# Point mutations in a minibinder against a Microvirga HTH lysR-type domain-containing protein

The starting design was a 92-residue minibinder that set three helices and a loop against its target, an HTH lysR-type domain-containing protein from Microvirga (possibly just one domain of it).

Target sequence: MNLPDWTTLRIFLAAIECGSVTRASEKCGIAVSAAAKRIQDLETELGVQLLTRGARGVTPTAAGELLARHARTMFAFGARLGEDLRAVNGFKGSAHHDRFFSA

Starting design: SEDPNETEEERIERLKREALREARKFFREFLEIFGLSEGLSPEEERIIARHEKKFLEAFEKIFEAANKAGIDIENPLVLFIIAEAALSIAMN

Predicted structure:
């Protein structure tokens, strides 16, 4: 019994954003076959299809949209914790980069 | 379970220990993704340890409540939702 790892969740979200597993693999810095395998293994573990391939590339299923919403929420917690720790240490200068990078 | 002599209570306790081990790994990888796993000041380490403790405690309580409610705690999607809820509690 395993929780999805964060690398697989990042690849999954990137595949939805890009509409392509190939482009997601490039953004995440791993081989395309490894990205595809990670997403396929996630679908097998959950017992549900998360992505659909079509003429316009890759889109999420209803289950995929649900998983993506939860995963995005969890990534937002990490960003908030990082911001809070940087504020404690006075690393406010890097906030400008984060705002422009995120947009 | 794979053990035919395991009681239901023993099975649930084993599944809980396994789930908590997976939840700790999940939290540690979370820290790595956000660059919060190395080079921390003592104050930062204390804050992180507090969040990890809150997360694991919340995860355990929600896991136990889900089991008592008859929810399938062996379902990986259920565990993922429990982990999200535990993170929400730990961050508040």

The binder's first helix ran from the target's N-terminal residues past target Trp6 to the helical face around target Gly78. The following loop and second helix covered target Leu81 and Leu85 and reached target Asn89. The third helix lay along a largely nonpolar stretch from target Leu67 to Leu81.

All structures and binding effects described here were computed, not measured, and may be mistaken. Each mutant carried one binder mutation and was compared with the reference, the best design up to that point.

## 1. p.Leu15Ile

Computed binding was essentially unchanged by p.Leu15Ile, in the first helix. Leucine had rested against target Met1, whereas isoleucine, which branches closer to the backbone, only grazed it. This contact at the tip of the target chain seemed to count for little, and the starting design remained the reference.

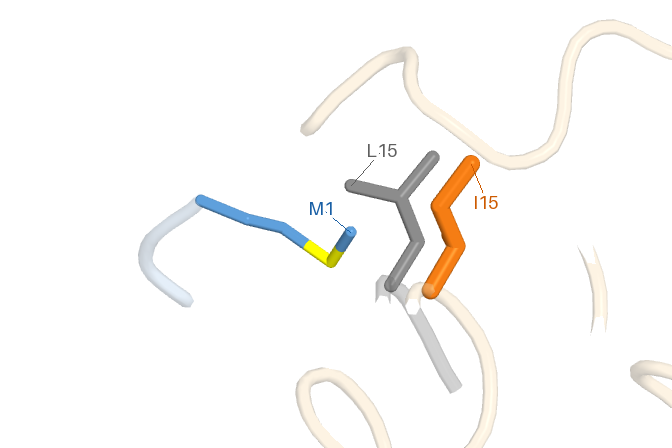
Close-up of p.Leu15Ile with target Met1, showing the old side chain in gray, the new one in orange and the target in blue. These views use one predicted model apiece and draw its polar contacts as dashes; a bond that most other predictions lack is treated as absent in the text.

## 2. p.Glu44Gln

The second-helix mutant p.Glu44Gln came out ahead in the prediction and became the reference. Glutamate had hydrogen-bonded to target Asn89. Glutamine did so too, but also leaned on target Leu85 and hydrogen-bonded to its backbone. An amide can donate a hydrogen bond to a backbone carbonyl, which a carboxylate cannot, and this may explain the gain. Elsewhere, binder Glu29 no longer sat close to the like-charged target Asp5.

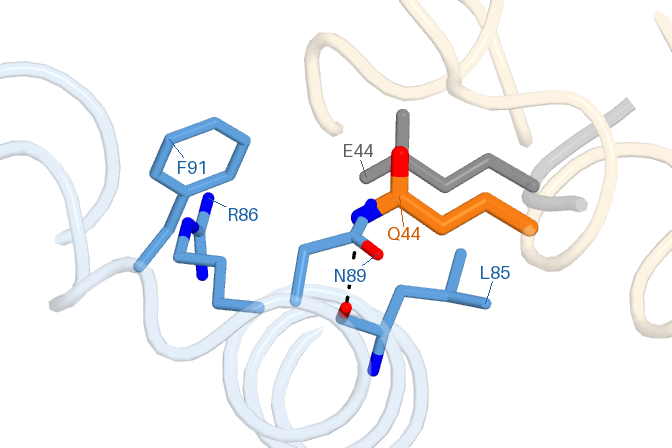
The p.Glu44Gln site with target Leu85, Arg86, Asn89 and Phe91.

## 3. p.Phe80Arg

With p.Phe80Arg, in the third helix, computed binding went down sharply. The phenylalanine ring had occupied a mostly hydrophobic pocket formed by target Pro4, Leu9, Leu67, His70, Ala71 and Met74. The mutant could not be placed reliably on the target, so the arginine's contacts were unknown. The cost of burying a charge in that pocket was a likely cause, and binder Phe80 was retained.

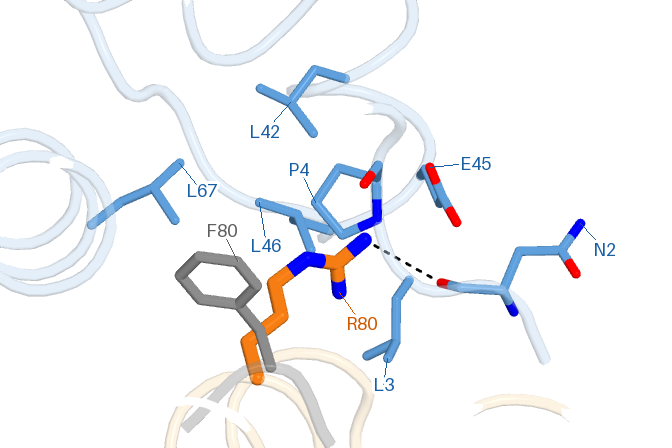
The p.Phe80Arg site with target residues including Leu3, Pro4, Glu45, Leu46 and Leu67.

## 4. p.Phe30Met

The first-helix mutation p.Phe30Met gave a far better predicted binder and was carried forward with p.Glu44Gln. Phenylalanine had touched target Trp6, Phe77 and Gly78, and methionine kept Trp6 and Gly78 while giving up Phe77. Binder Glu29 and Phe34 also gained contact with target Trp6. A slimmer, flexible side chain may have let the helix settle more closely around the target's indole ring while keeping the site nonpolar.

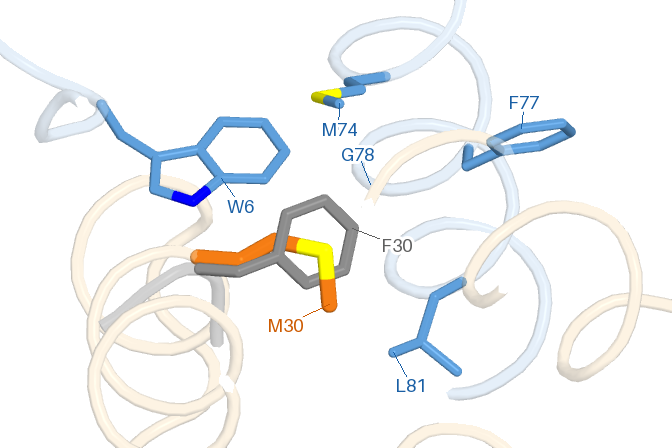
Target Trp6, Met74, Phe77, Gly78 and Leu81 around p.Phe30Met.

## 5. p.Ile48Ser

The prediction hardly moved for p.Ile48Ser, in the second helix, and the mutation was not kept. Isoleucine had lain against target Leu85, which the small, polar serine scarcely reached. Other binder residues also covered that leucine, perhaps making this contact dispensable.

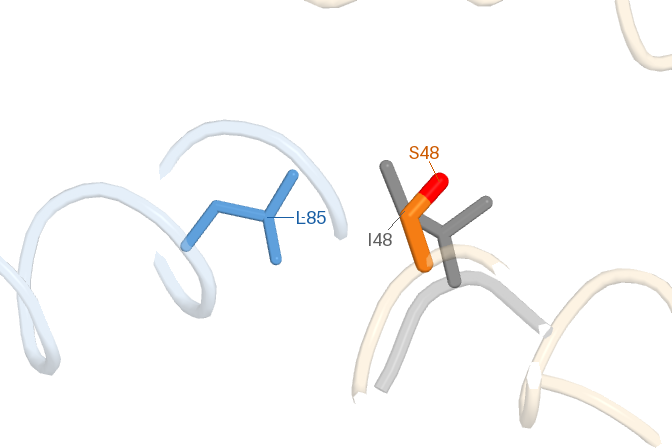
Close-up of p.Ile48Ser beside target Leu85.

## 6. p.Met30Trp

The p.Met30Trp mutant came out behind in the prediction, so methionine stayed. Beyond methionine's contacts with target Trp6 and Gly78, tryptophan reached target Phe77 and Leu81 and hydrogen-bonded to the backbone of target Met74. However, among other shifts, binder Glu29 and Phe34 lost the contacts with target Trp6 that had appeared with methionine. Both aromatic residues tried here fared worse than methionine, suggesting that a rigid ring made its extra contacts at its neighbors' expense.

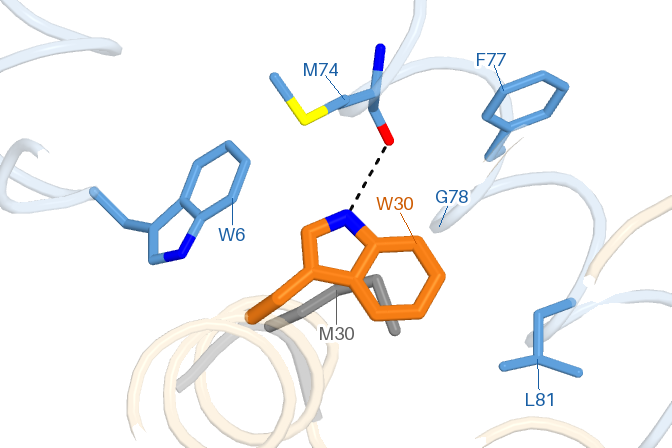
The p.Met30Trp site with target Trp6, Met74, Phe77, Gly78 and Leu81.

## 7. p.Ala83Met

Computed binding went down with p.Ala83Met, in the third helix, and the mutation was dropped. Methionine met target Leu3, as alanine had, and found no new partner. Its surroundings rearranged: binder Phe26 exchanged target Leu3 for Leu9, and binder Glu22 moved from target Asn2 to Leu3. The longer side chain probably crowded a space that suited a methyl group.

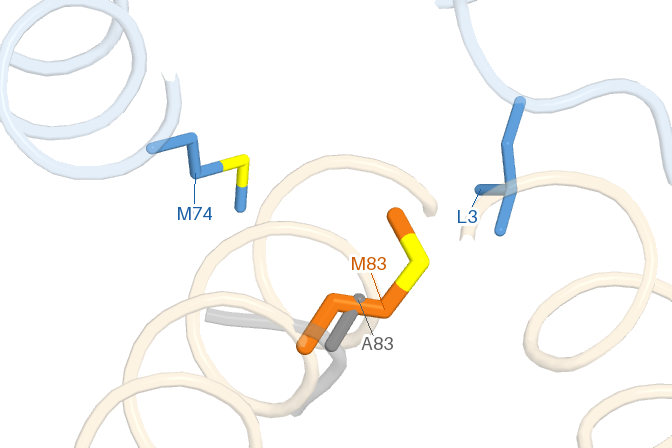
Target Leu3 and Met74 beside p.Ala83Met.

## 8. p.Ile48Val

The p.Ile48Val mutant drew level with the reference in the prediction and did not replace it. Valine, one carbon shorter than isoleucine, preserved the contact with target Leu85. Together with the serine result, this suggested that the position tolerated smaller side chains, polar or not.

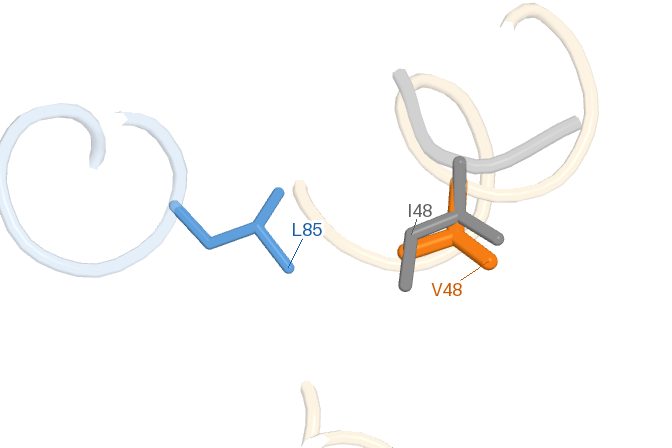
The p.Ile48Val site with target Leu85.

## 9. p.Glu43His

Introducing p.Glu43His into the second helix made no appreciable difference to computed binding, and glutamate stayed. Both side chains rested on target Val88. A valine side chain offers neither charge nor hydrogen bonds, so the contact probably depended little on which polar group the binder carried.

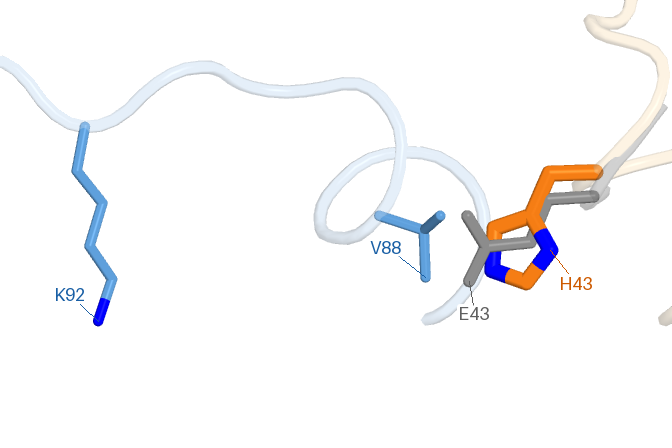
Close-up of p.Glu43His with target Val88 and Lys92.

## 10. p.Phe26Ile

The first-helix mutant p.Phe26Ile was about as good a predicted binder as the reference and was set aside. Isoleucine retained phenylalanine's contacts with target Leu3 and Trp6, including the backbone hydrogen bond to Trp6, but lost target Met74. Binder Ala83 parted from target Leu3, while binder Glu22 gained a hydrogen bond to that residue's backbone. The losses and gains may have balanced, and an aromatic ring appeared unnecessary here.

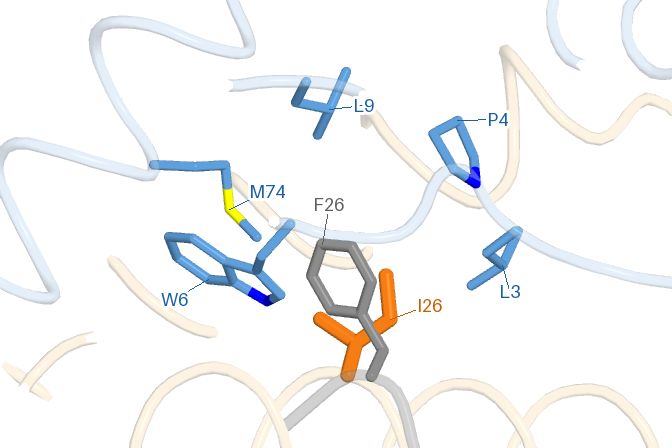
Target Leu3, Pro4, Trp6, Leu9 and Met74 around p.Phe26Ile.

## 11. p.Phe80Lys

The p.Phe80Lys mutation produced a far poorer predicted binder and was rejected. In the reference, phenylalanine touched target Leu3, Pro4, Leu9, Leu67, His70, Ala71 and Met74, of which lysine kept only Pro4 and Leu67. A narrow chain ending in a charge presumably could neither fill the pocket like a ring nor stay well hydrated within it. This agreed with the arginine result.

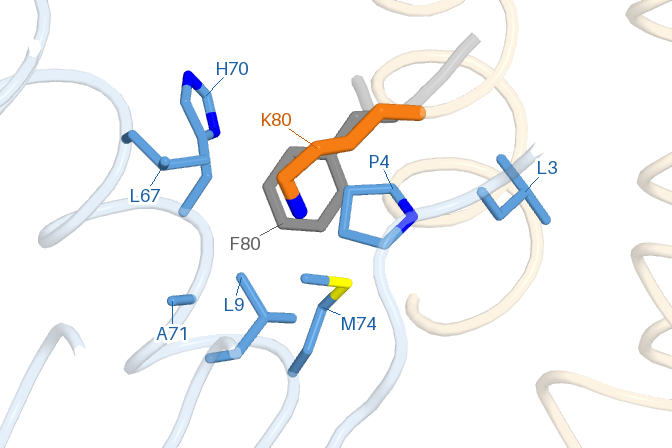
The p.Phe80Lys site with target Leu3, Pro4, Leu9, Leu67, His70, Ala71 and Met74.

## 12. p.Pro76Asp

Computed binding held steady with p.Pro76Asp, in the third helix, and the reference stood. Proline had only skimmed target Asn2, Glu45 and Leu46. Aspartate contacted target Asn2 and hydrogen-bonded to its backbone, but also brought a negative charge near target Glu45. Repulsion may have cancelled the benefit of the new bond.

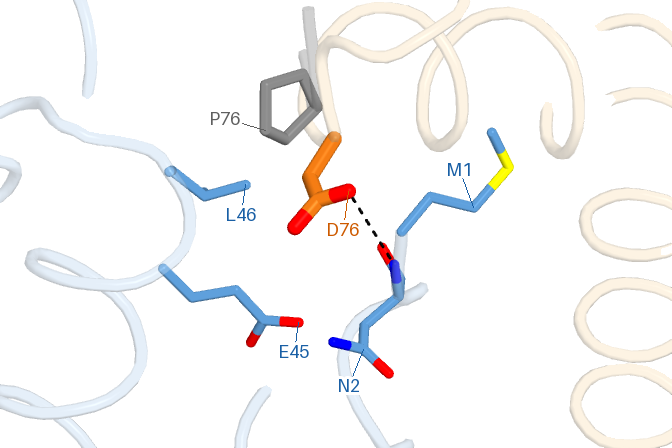
Close-up of p.Pro76Asp with target Met1, Asn2, Glu45 and Leu46.

## 13. p.Ala83Asp

In the prediction, p.Ala83Asp came out behind, and alanine was retained. Aspartate lost alanine's contact with target Leu3 and merely brushed target Met74. Binder Phe26 also lost target Leu3, as it had in the p.Ala83Met mutant. A carboxylate was probably ill suited to these nonpolar surroundings, but since methionine also did poorly, size seemed to matter as well.

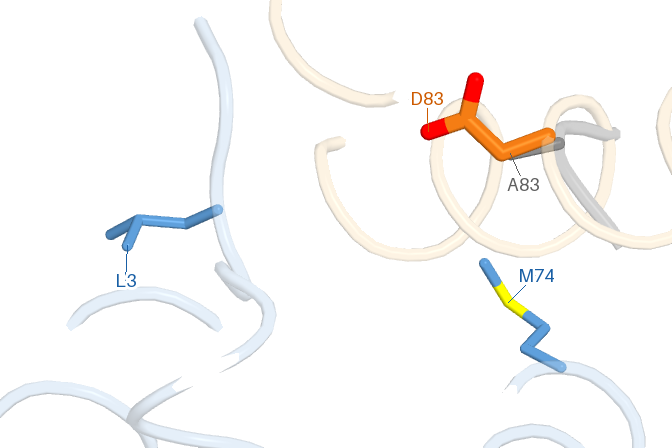
The p.Ala83Asp site with target Leu3 and Met74.

## 14. p.Met91Glu

Near the binder's C-terminus, p.Met91Glu left computed binding about where it was and was not adopted. Methionine had lain against target Phe77 and Leu81, with a backbone hydrogen bond to target Arg80. Glutamate kept the Phe77 contact and formed a salt bridge with that arginine, but lost the other interactions. The charge pair apparently did no more than repay those losses.

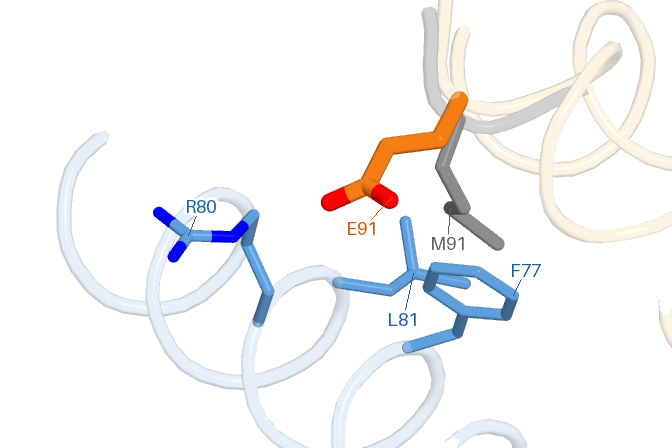
Target Phe77, Arg80 and Leu81 around p.Met91Glu.

## 15. p.Glu84Ser

Computed binding went up with p.Glu84Ser, in the third helix, which joined p.Glu44Gln and p.Phe30Met in the reference. Glutamate had stretched across target His70, Thr73 and Met74. Serine touched only the histidine and hydrogen-bonded to it. Glutamate had also bonded to target His70 in the starting design, though not in the latest reference, so the bond alone may not explain the gain. A short, neutral side chain may have supplied it without the cost of partly burying a charge.

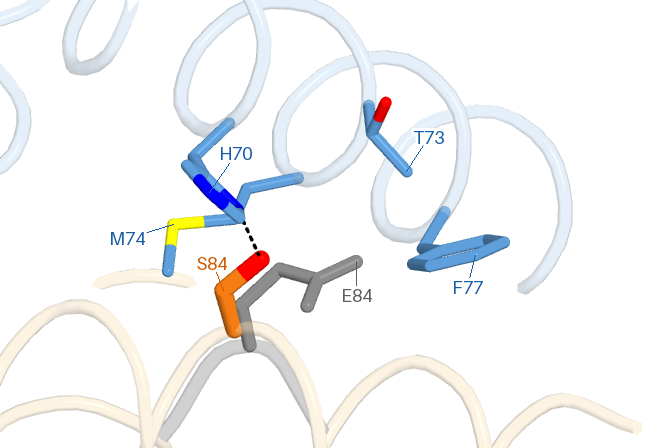
Close-up of p.Glu84Ser with target His70, Thr73, Met74 and Phe77.

## 16. p.Leu77Met

The third-helix mutant p.Leu77Met came out roughly even in the prediction and was not carried forward. Leucine had made only glancing contact with target Leu46 and Leu67, whereas methionine settled against target Leu66 and Leu67. The contacts did not explain why this closer nonpolar packing brought no benefit.

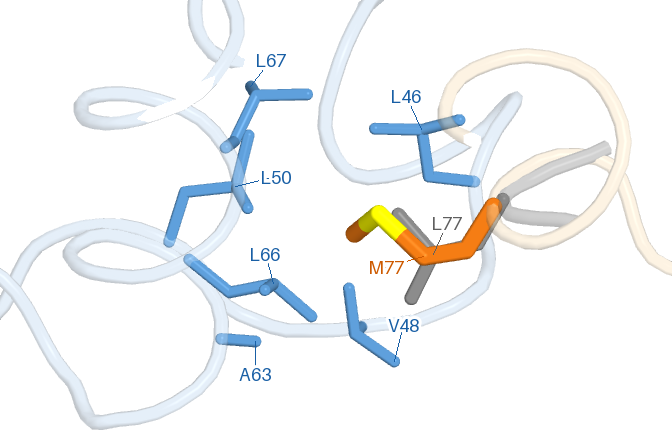
The p.Leu77Met site with target residues including Leu46, Leu66 and Leu67.

## 17. p.Glu22Phe

No clear change in computed binding followed p.Glu22Phe, in the first helix, so glutamate remained. It had contacted target Met1, Asn2 and Leu3, and phenylalanine kept Met1 and Asn2. The target's N-terminal loop may have offered too little enclosure to reward a hydrophobic ring.

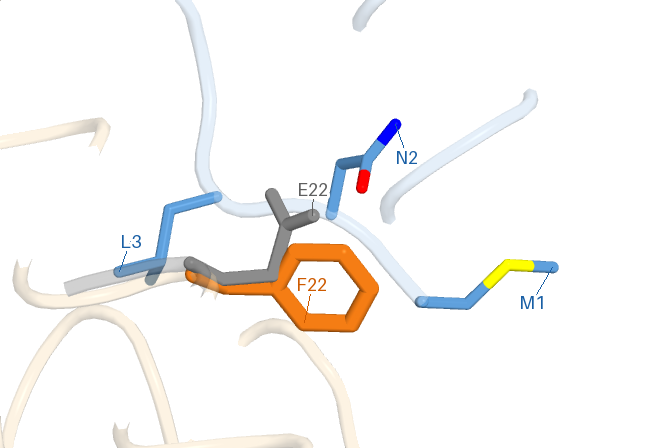
Target Met1, Asn2 and Leu3 beside p.Glu22Phe.

## 18. p.Phe34Trp

At the end of the first helix, p.Phe34Trp gave a comparable predicted binder and was not kept. Tryptophan covered the same target residues as phenylalanine, namely Trp6, Phe75, Gly78 and Ala79, and a backbone hydrogen bond to target Arg86 appeared. The site seemed to have room for the larger ring without profiting from it.

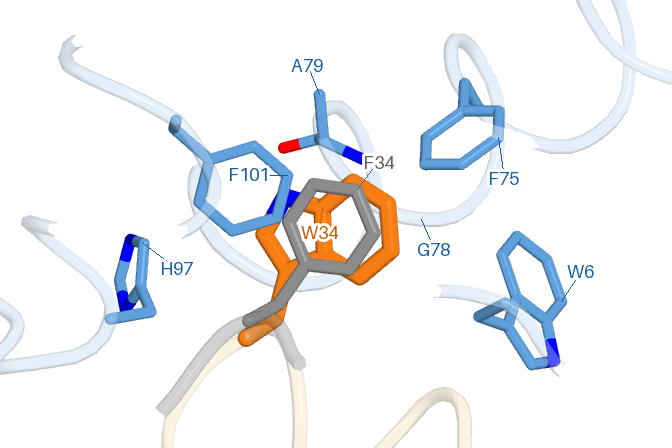
Close-up of p.Phe34Trp with target Trp6, Phe75, Gly78, Ala79, His97 and Phe101.

## 19. p.Glu29Lys

The first-helix charge reversal p.Glu29Lys had little effect on computed binding, leaving the reference in place. Glutamate had been at the fringe of target Pro4, Asp5 and Trp6. Lysine lay against target Trp6 but formed no salt bridge with target Asp5, and binder Leu87 lost its own contact with the tryptophan. One contact may simply have replaced another.

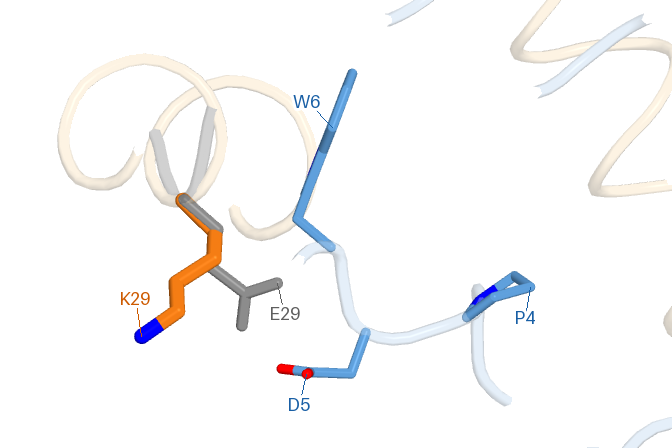
The p.Glu29Lys site with target Pro4, Asp5 and Trp6.

## The final design

The best design overall was mutant 15, which combined p.Phe30Met, p.Glu44Gln and p.Glu84Ser. It was a far better predicted binder than the starting design, and its interface was modelled with confidence.

Final sequence: SEDPNETEEERIERLKREALREARKFFREMLEIFGLSEGLSPEQERIIARHEKKFLEAFEKIFEAANKAGIDIENPLVLFIIASAALSIAMN

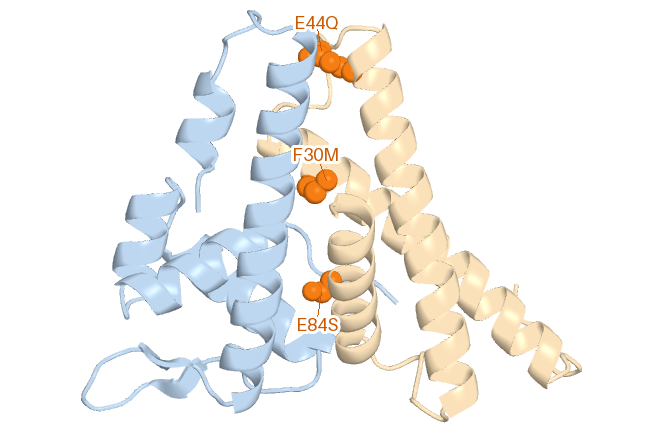
The final complex, with the target in pale blue, the binder in pale orange and the side chains that differ from the start as orange spheres.

## What the predictions favored

The predictions favored a closely fitted hydrophobic core. The clearest anchor was binder Phe80, in the pocket between the target's N-terminal segment and its helix bearing Leu67 to Met74, where both positively charged replacements sharply lowered computed binding. Binder position 83, facing target Leu3, did best as a small alanine. At binder position 30, against target Trp6 and Gly78, flexible methionine was preferred to either aromatic residue. Binder positions 26 and 34 also flanked target Trp6, and each accepted another hydrophobic side chain. Binder Leu36, Ile47 and Leu87 extended the nonpolar surface but were not varied.

At two polar contacts, the predictions favored neutral hydrogen-bonding side chains over glutamate: binder Gln44 at the backbone of target Leu85, and binder Ser84 at target His70. The mutations tried at binder positions 15, 22, 29, 43, 48, 76, 77 and 91 changed little, even when they added a hydrogen bond or salt bridge. On this computed evidence, the features to avoid were positive charge at binder position 80, extra bulk or an acid at position 83, and an aromatic ring at position 30.